Q: The site centres on a histidine, the one in the arginine-histidine-glycine motif typical of histidine phosphatases. The target is the phosphohistidine phosphatase SixA from Jeotgalibaca dankookensis, and the starting design is a 65-residue minibinder.

Target: MEGSLYLIRHGKAGAAQRGKNDFYRPLTEVGQTEWREFLQTMKPLIETEDLHVWTSPLLRAKQTTDIFNETFQIDSSTEKDFLVNGDLQACLKNLQELEQPFRVACIGHEPYLTAWLSELTGKRVKVDKGTILKIDFKDNRATLDWRQSSNRKSLFN

Starting design: MELTPKEIMELYLEKLRKLKAEIDELEAKKGAKADKKRLKELKEEKFKVRHAKHDFVLKVHGGDV

Backbone model:
């Protein structure tokens, strides 16, 4: 299996609230603005030719995906349940089915993205909201190429 | 002995995988009215299981998923 995989944690959203349907929790206005501005700086680093965009069906992930697609002039995305379910094996199966080399962006959630990175590459990093991990596959080996984050916390520490 | 959070998550994933497989099989077979009712029931069950899993994750991981 050979290609580039961008794992993306959705942008900043409001706090989760017990008893509310968490699937409809949206990005904050600040979260949308920070994500949009950050993506301008990512244009040289993201290879968009024949890029497939896969998104969690949750509203905050879909909003993150919409801003991504606007920035990179991509006209479609596909909802994938494995991004909300945390099913790495289903994700790998879907990658295997693409023409190789693949280029795929996945917009999803913690705690799954940290776990996926560790399982794929052995790297243990914190994945803050609005973080992009670029993972390269070659000869069925996955390596972390880079990590970039829009997180204000990392900018002020 | 009680199940660990990891074991509980694995049970949820197994259930979701089985529901997806049955839904995909039915969606490949068009036509019968009984198939449409069963498909609706399976999609509703998948929705409930996915939400239960998500709520469990929020509880275990302190709410920032």
């Amino acid at each position: 299996m050979e290609g580039s995989l961008y794992l993306i944690r959705h942008g900043k959203a409001g706090a989760a609230q017990r008893g509310k349907n968490d699937f409809y929790r949206p990005l904050t206005e600040v979260g949308q603005t920070e994500w949009r501005e950050f993506l301008q700086t990512m244009k040289p680093l993201i290879e968009t030719e024949d890029l497939h965009v896969w998104t969690s069906p949750l509203l905050r992930a879909k909003q993150t995906t919409d801003i991504f697609n606007e920035t990179f002039q991509i006209d479609s995305s596909t909802e994938k349940d494995f991004l909300v379910n945390g099913d790495l094996q289903a994700c790998l199966k879907n990658l295997q089915e693409l023409e190789q080399p693949f280029r795929v962006a996945c917009i999803g959630h913690e705690p799954y993205l940290t776990a996926w990175l560790s399982e794929l590459t052995g790297k243990r990093v914190k994945v803050d909201k609005g973080t992009i991990l670029k993972i390269d596959f070659k000869d069925n080996r996955a390596t972390l190429d880079w990590r970039q984050s829009s997180n204000r916390k990392s900018l002020f520490n | 002995m009680e199940l660990t959070p990891k074991e509980i998550m694995e049970l949820y994933l197994e259930k979701l995988r089985k529901l997806k497989a049955e839904i995909d099989e039915l969606e490949a077979k068009k036509g019968a009215k009984a198939d449409k009712k069963r498909l609706k029931e399976l999609k509703e069950e998948k929705f409930k299981v996915r939400h239960a899993k998500h709520d469990f994750v929020l509880k275990v991981h302190g709410g920032d998923v």

How do the two fit together?

A: Everything said here about structure and binding is computed, not measured. The binder's tail reaches that histidine, the target's H10, along with R9 and R60. The binder's second helix runs past the target's D22, F23, D81 and P111, while its first helix meets N85 and D87.

Q: The first mutant is H51Q+V65L. What happens?

A: The binder's H51 rests on the target's F23. V65, the last residue, touches the target's H109 and hydrogen-bonds through its backbone to H10 and R60. The pair is predicted to weaken binding, and the binder's placement becomes uncertain. Glutamine lacks a ring to lay against F23, and leucine may fit the tail's space poorly, but either could be responsible.

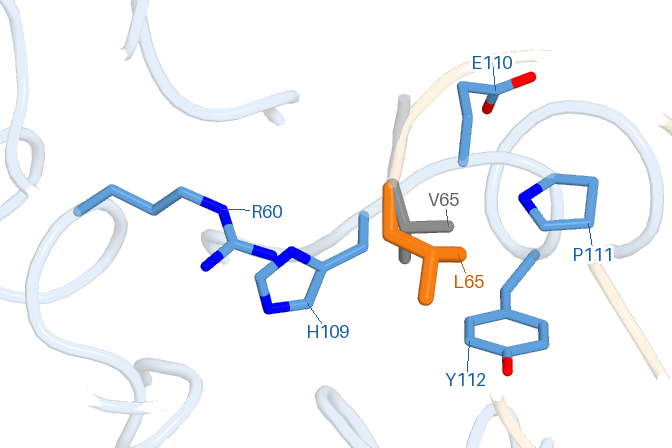
V65L near the target's R60, H109 and E110, with the old side chain gray, the new one orange and target residues blue. In every panel, a dashed line is a polar contact in that particular model; the description keeps to bonds found in a majority of the models.

Q: And R17K+H51E?

A: The binder's R17 forms a salt bridge with the target's D87, and H51 lies against F23. Predicted binding is far weaker than for the starting design, with no dependable pose. Lysine may bridge less well, and glutamate may be a poor neighbour for an aromatic ring.

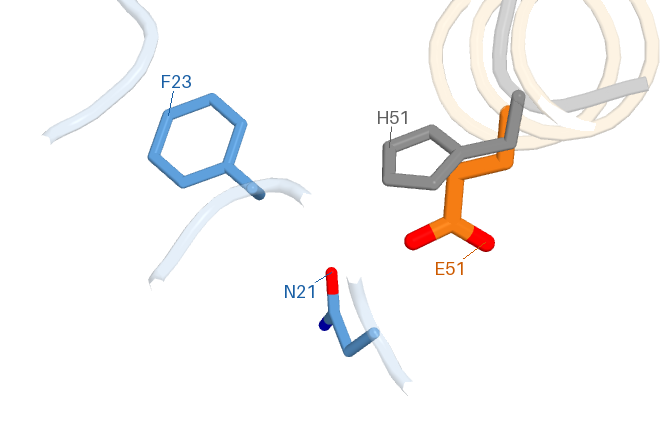
H51E beside the target's N21 and F23.

Q: What about L13F+V57F?

A: The binder's L13 touches the target's N85 and D87, and V57 sits against P111. The modelled interface deteriorates sharply, leaving no clear arrangement. One or both rings may be too bulky for spaces that hold smaller aliphatic side chains.

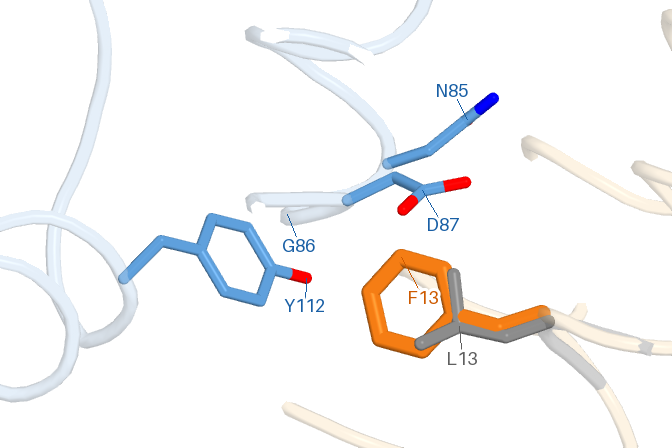
L13F, laid onto the earlier design's pose, near the target's N85, G86, D87 and Y112.

Q: How does R17E+R50Y+K53E fare?

A: The binder's R17 pairs with the target's D87, R50 pairs with D81 and touches F23, and K53 hydrogen-bonds to Y112 and the N85 backbone. The combination is expected to hurt badly, and no reliable complex emerges. Trading positive charges for glutamates and a tyrosine probably suits this acidic patch poorly.

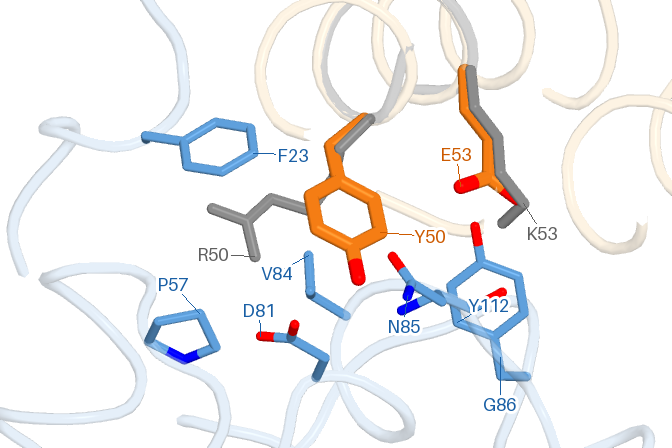
R50Y+K53E, laid onto the earlier design's pose, among the target's F23, D81, N85 and Y112.

Q: Next is L16E+R17M+K46Y.

A: The binder's L16 leans on the target's N85, while R17 and K46 form salt bridges with D87 and D81. Predicted binding is much weaker, and the binder has no settled position. Neither methionine nor tyrosine can form those bridges, and the added glutamate may be repelled by the aspartates.

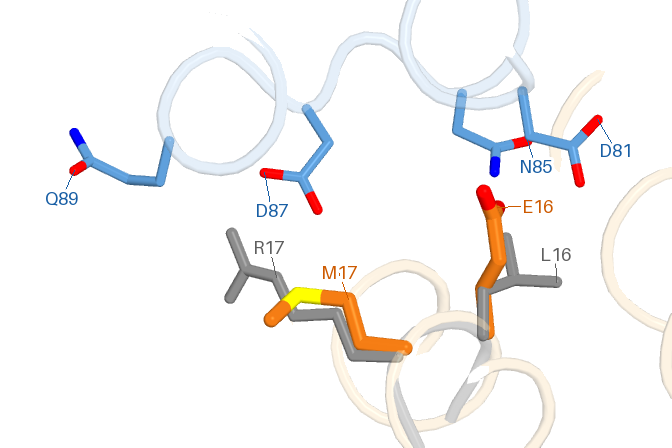
L16E+R17M, laid onto the earlier design's pose, near the target's D81, N85, D87 and Q89.

Q: What does L16K+K46L do?

A: It replaces the binder's L16, against the target's N85, and K46, paired with D81. The modelled interface deteriorates severely, with no trustworthy pose. The net charge is unchanged, which suggests that the placement of the charged and nonpolar groups matters.

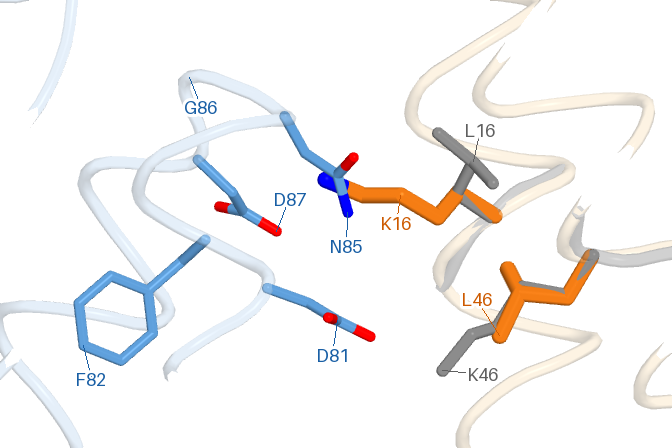
L16K+K46L, laid onto the earlier design's pose, near the target's D81, N85 and D87.

Q: And R17K by itself?

A: Only the binder's partner for the target's D87 changes. This is predicted to weaken binding greatly, and the pose is again uncertain. Positive charge alone is evidently not enough: arginine's longer reach and forked guanidinium group probably suit the carboxylate better. This substitution could account for the R17K+H51E result, so H51E's own effect is unknown.

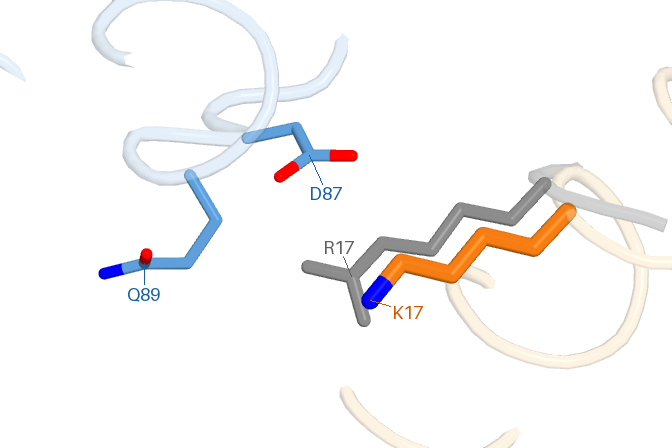
R17K beside the target's D87 and Q89.

Q: What comes of E2N+K30E+L58F?

A: The binder's E2 and K30 have no lasting contact with the target, and L58 touches its D22. The modelled interface improves, making this the best design so far. F58 lies against the target's R18, while N2 and E30 stay out of contact. The binder's D64 trades its salt bridge with R9 for one with R25, and K53 loses its bond to the N85 backbone. An aromatic ring against arginine is a plausible source of the gain, though the other substitutions may contribute.

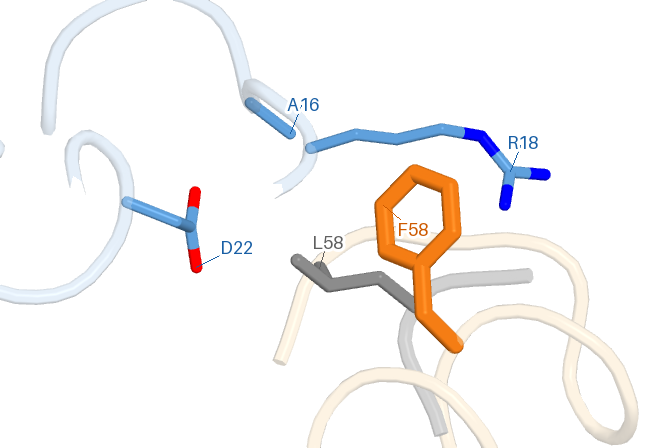
L58F among the target's A16, R18 and D22.

Q: On that new background, what about R50N+D55N+F58L?

A: The binder's R50 touches the target's F23 and V84 and pairs with D81, D55 only grazes G19, and F58 meets R18. Predicted binding is weaker. N50 keeps only F23, N55 has no steady partner, and L58 returns to D22. The binder's H51 gains a hydrogen bond to the target's N21, but the L16, K53 and V57 contacts with N85, Y112 and P111 are lost. The smaller side chains may let the helices shift.

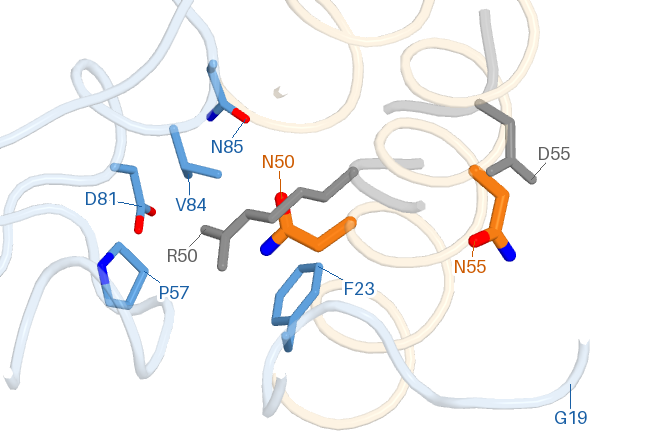
R50N+D55N with the target's G19, F23, D81 and V84.

Q: How about V65A?

A: The binder's V65 touches the target's H109, and its backbone bonds to H10 and R60. Alanine is expected to hurt a great deal, and the complex is no longer placed with confidence. It has the same backbone atoms, so valine's side chain probably helps seat the tail. The earlier leucine mutant is consistent with a close fit, though it also carried H51Q.

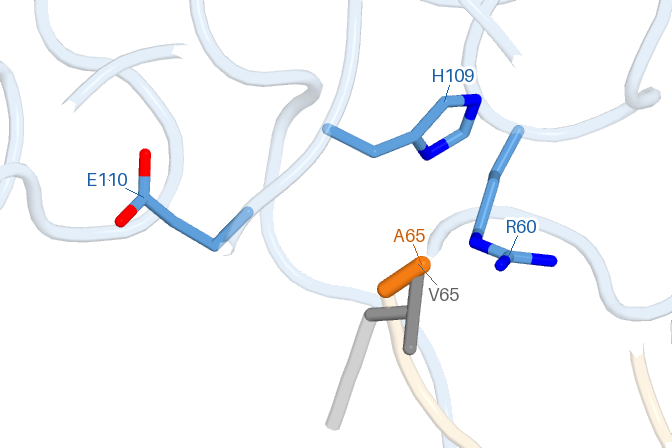
V65A near the target's R60, H109 and E110.

Q: And R50I+D55H?

A: The binder's R50 spans the target's F23, V84 and D81, while D55 just brushes G19. The modelled interface deteriorates greatly, giving no credible pose. Branched isoleucine may fit poorly where a long side chain lay, or histidine may crowd the loop at G19.

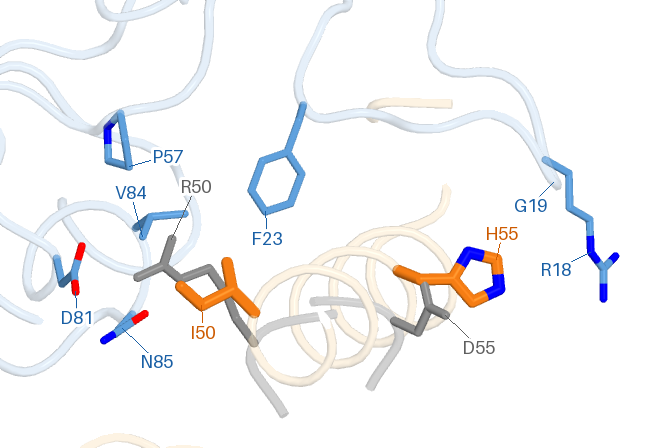
R50I+D55H near the target's R18, G19, F23 and D81.

Q: What happens with N2E+K15E+F58L?

A: Of these binder residues, only F58 steadily touches the target, at R18. The mutant is predicted to weaken binding relative to the best design so far. E2 and E15 make no lasting contact, L58 goes back to D22, and D64 swaps the target's R25 for R9. Both mutants that restore leucine lose ground, which points to a benefit from the ring without isolating it.

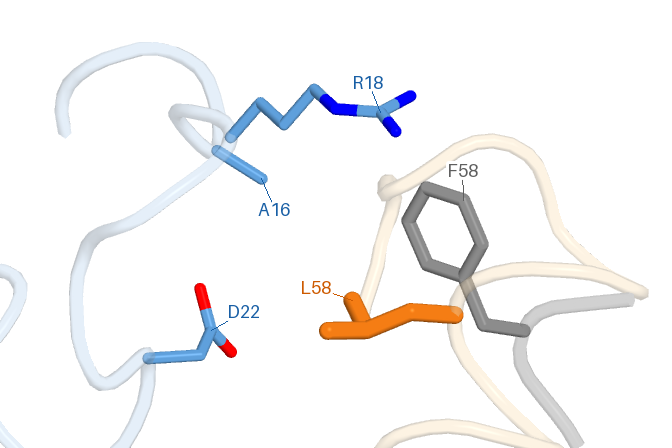
F58L among the target's A16, R18 and D22.

Q: What is the effect of H61I?

A: The binder's H61 rests against the target's P111. With isoleucine, predicted binding is far weaker and the binding mode is unresolved. A flat ring probably lies against proline better than a branched side chain does.

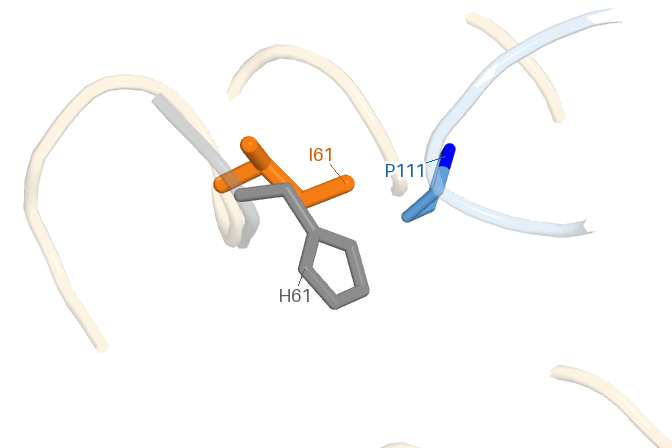
H61I, laid onto the earlier design's pose, beside the target's P111.

Q: And K59E?

A: The binder's K59 has no steady partner on the target. Reversing its charge is predicted to strengthen binding, and this becomes the best design so far. E59 forms a salt bridge with the target's R18, and F58 gains contact with A16 and D22. The binder's K53 regains the N85 backbone, although D64 loses its bonds to R9 and R25. The likely reason is that an attraction to R18 replaces a possible repulsion.

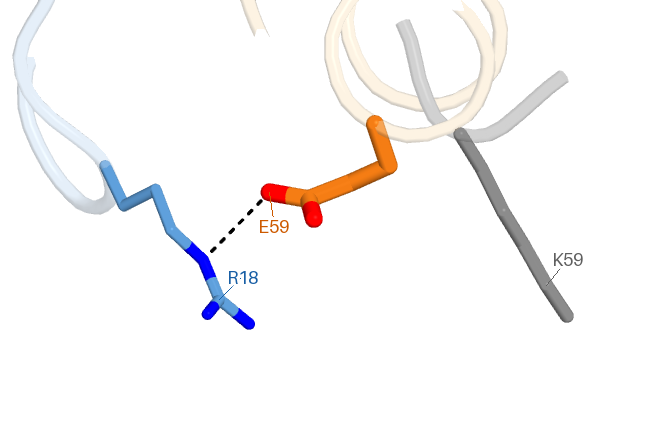
K59E beside the target's R18.

Q: How does H54R turn out?

A: The binder's H54 hydrogen-bonds to the target's D22 and nestles against both D22 and F23. The modelled interface deteriorates drastically, and no pose is convincing. Arginine could in principle pair with aspartate, but it may be too long here, and the target's R60 is near enough that it might repel it.

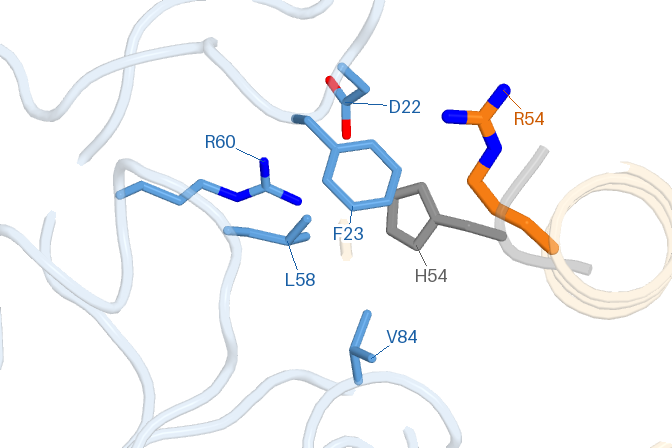
H54R among the target's D22, F23, L58, R60 and V84.

Q: What about R50M?

A: The binder's R50 lies along the target's F23 and V84 and forms a salt bridge with D81. Methionine is expected to help, and the mutant takes over as the best design so far. M50 touches D81 without a salt bridge, so that charge pair is dispensable, perhaps because the binder's K46 also serves D81. A long, flexible, uncharged side chain may suit this partly nonpolar spot. Tyrosine, asparagine and isoleucine lack that shape, though each came with other substitutions.

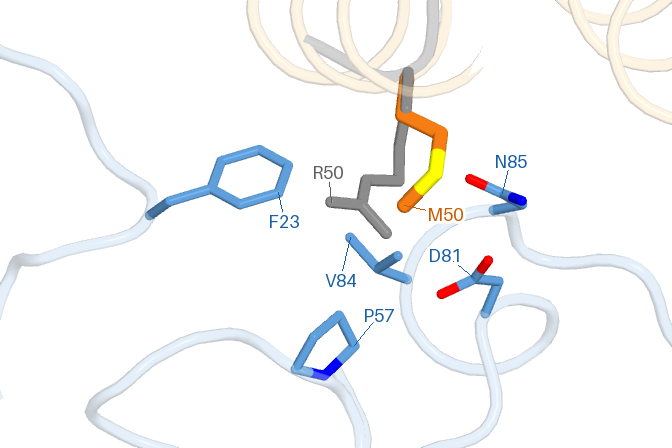
R50M among the target's F23, P57, D81, V84 and N85.

Q: Next is M9S+K15E.

A: The binder's M9 touched the target's Y112 at the start, but now neither it nor K15 has a steady contact. Predicted binding is stronger, so both substitutions join the best design so far. S9 and E15 also stay clear of the target, while F58 picks up contact with R18. The contacts do not explain how these distant changes help, or which one matters.

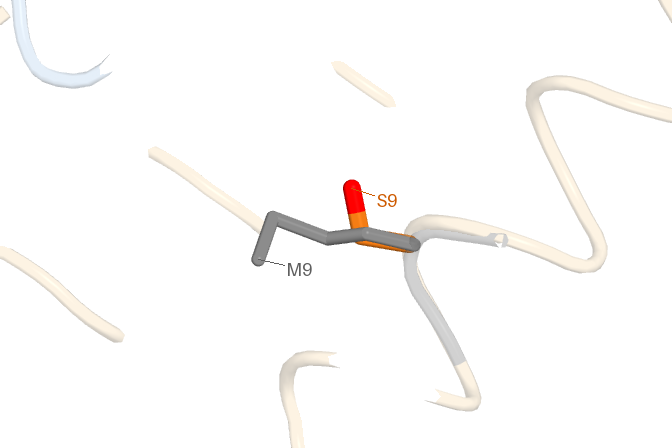
M9S, with no target residue close enough to be drawn.

Q: And F47N?

A: The binder's F47 makes no lasting contact with the target. Predicted binding is about the same, and the substitution is not kept. N47 finds no partner either, so the position probably contributes little to the interface.

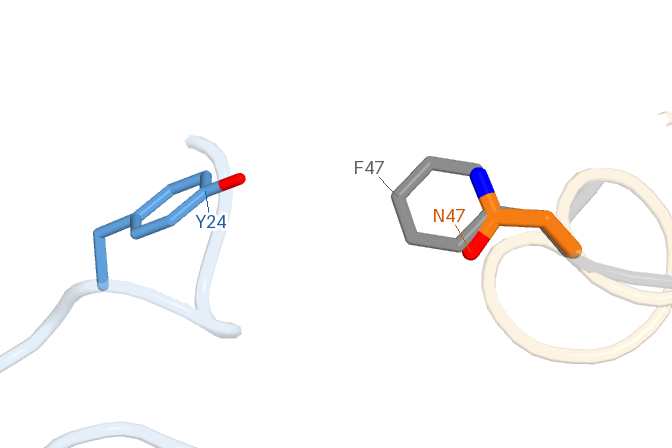
F47N near the target's Y24.

Q: Which design is best overall?

A: The one carrying E2N+M9S+K15E+K30E+R50M+L58F+K59E. Its predicted binding is far stronger than the starting design's, and its interface is modelled with confidence.

Final design: MNLTPKEISELYLEELRKLKAEIDELEAKEGAKADKKRLKELKEEKFKVMHAKHDFVFEVHGGDV

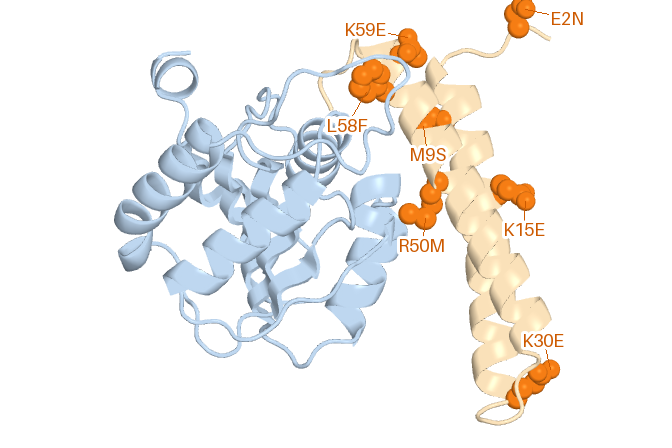
The whole final complex, with the target pale blue, the binder pale orange and side chains that differ from the start as orange spheres.

Q: What does this target want from a binder?

A: The predictions favor positive charges facing the target's aspartates: arginine specifically at binder position 17 for D87, and, less certainly, lysine at 46 for D81. They favor histidine at 54 against D22 and F23, histidine at 61 against P111, and valine at 65, with its backbone reaching H10 and R60. Methionine suits position 50, between F23 and D81. The target's R18 is best met by glutamate at 59 and probably phenylalanine at 58.

The binder's L13, L16, H51, K53 and V57 appear worth keeping, though none is tested alone, and D64, untested, pairs with the target's R9. The predictions argue against even the mild-looking R17K and V65A, and against H54R and H61I. More tentatively, they warn against bulky rings at 13 and 57 and acidic side chains facing the target's D81 to D87 stretch.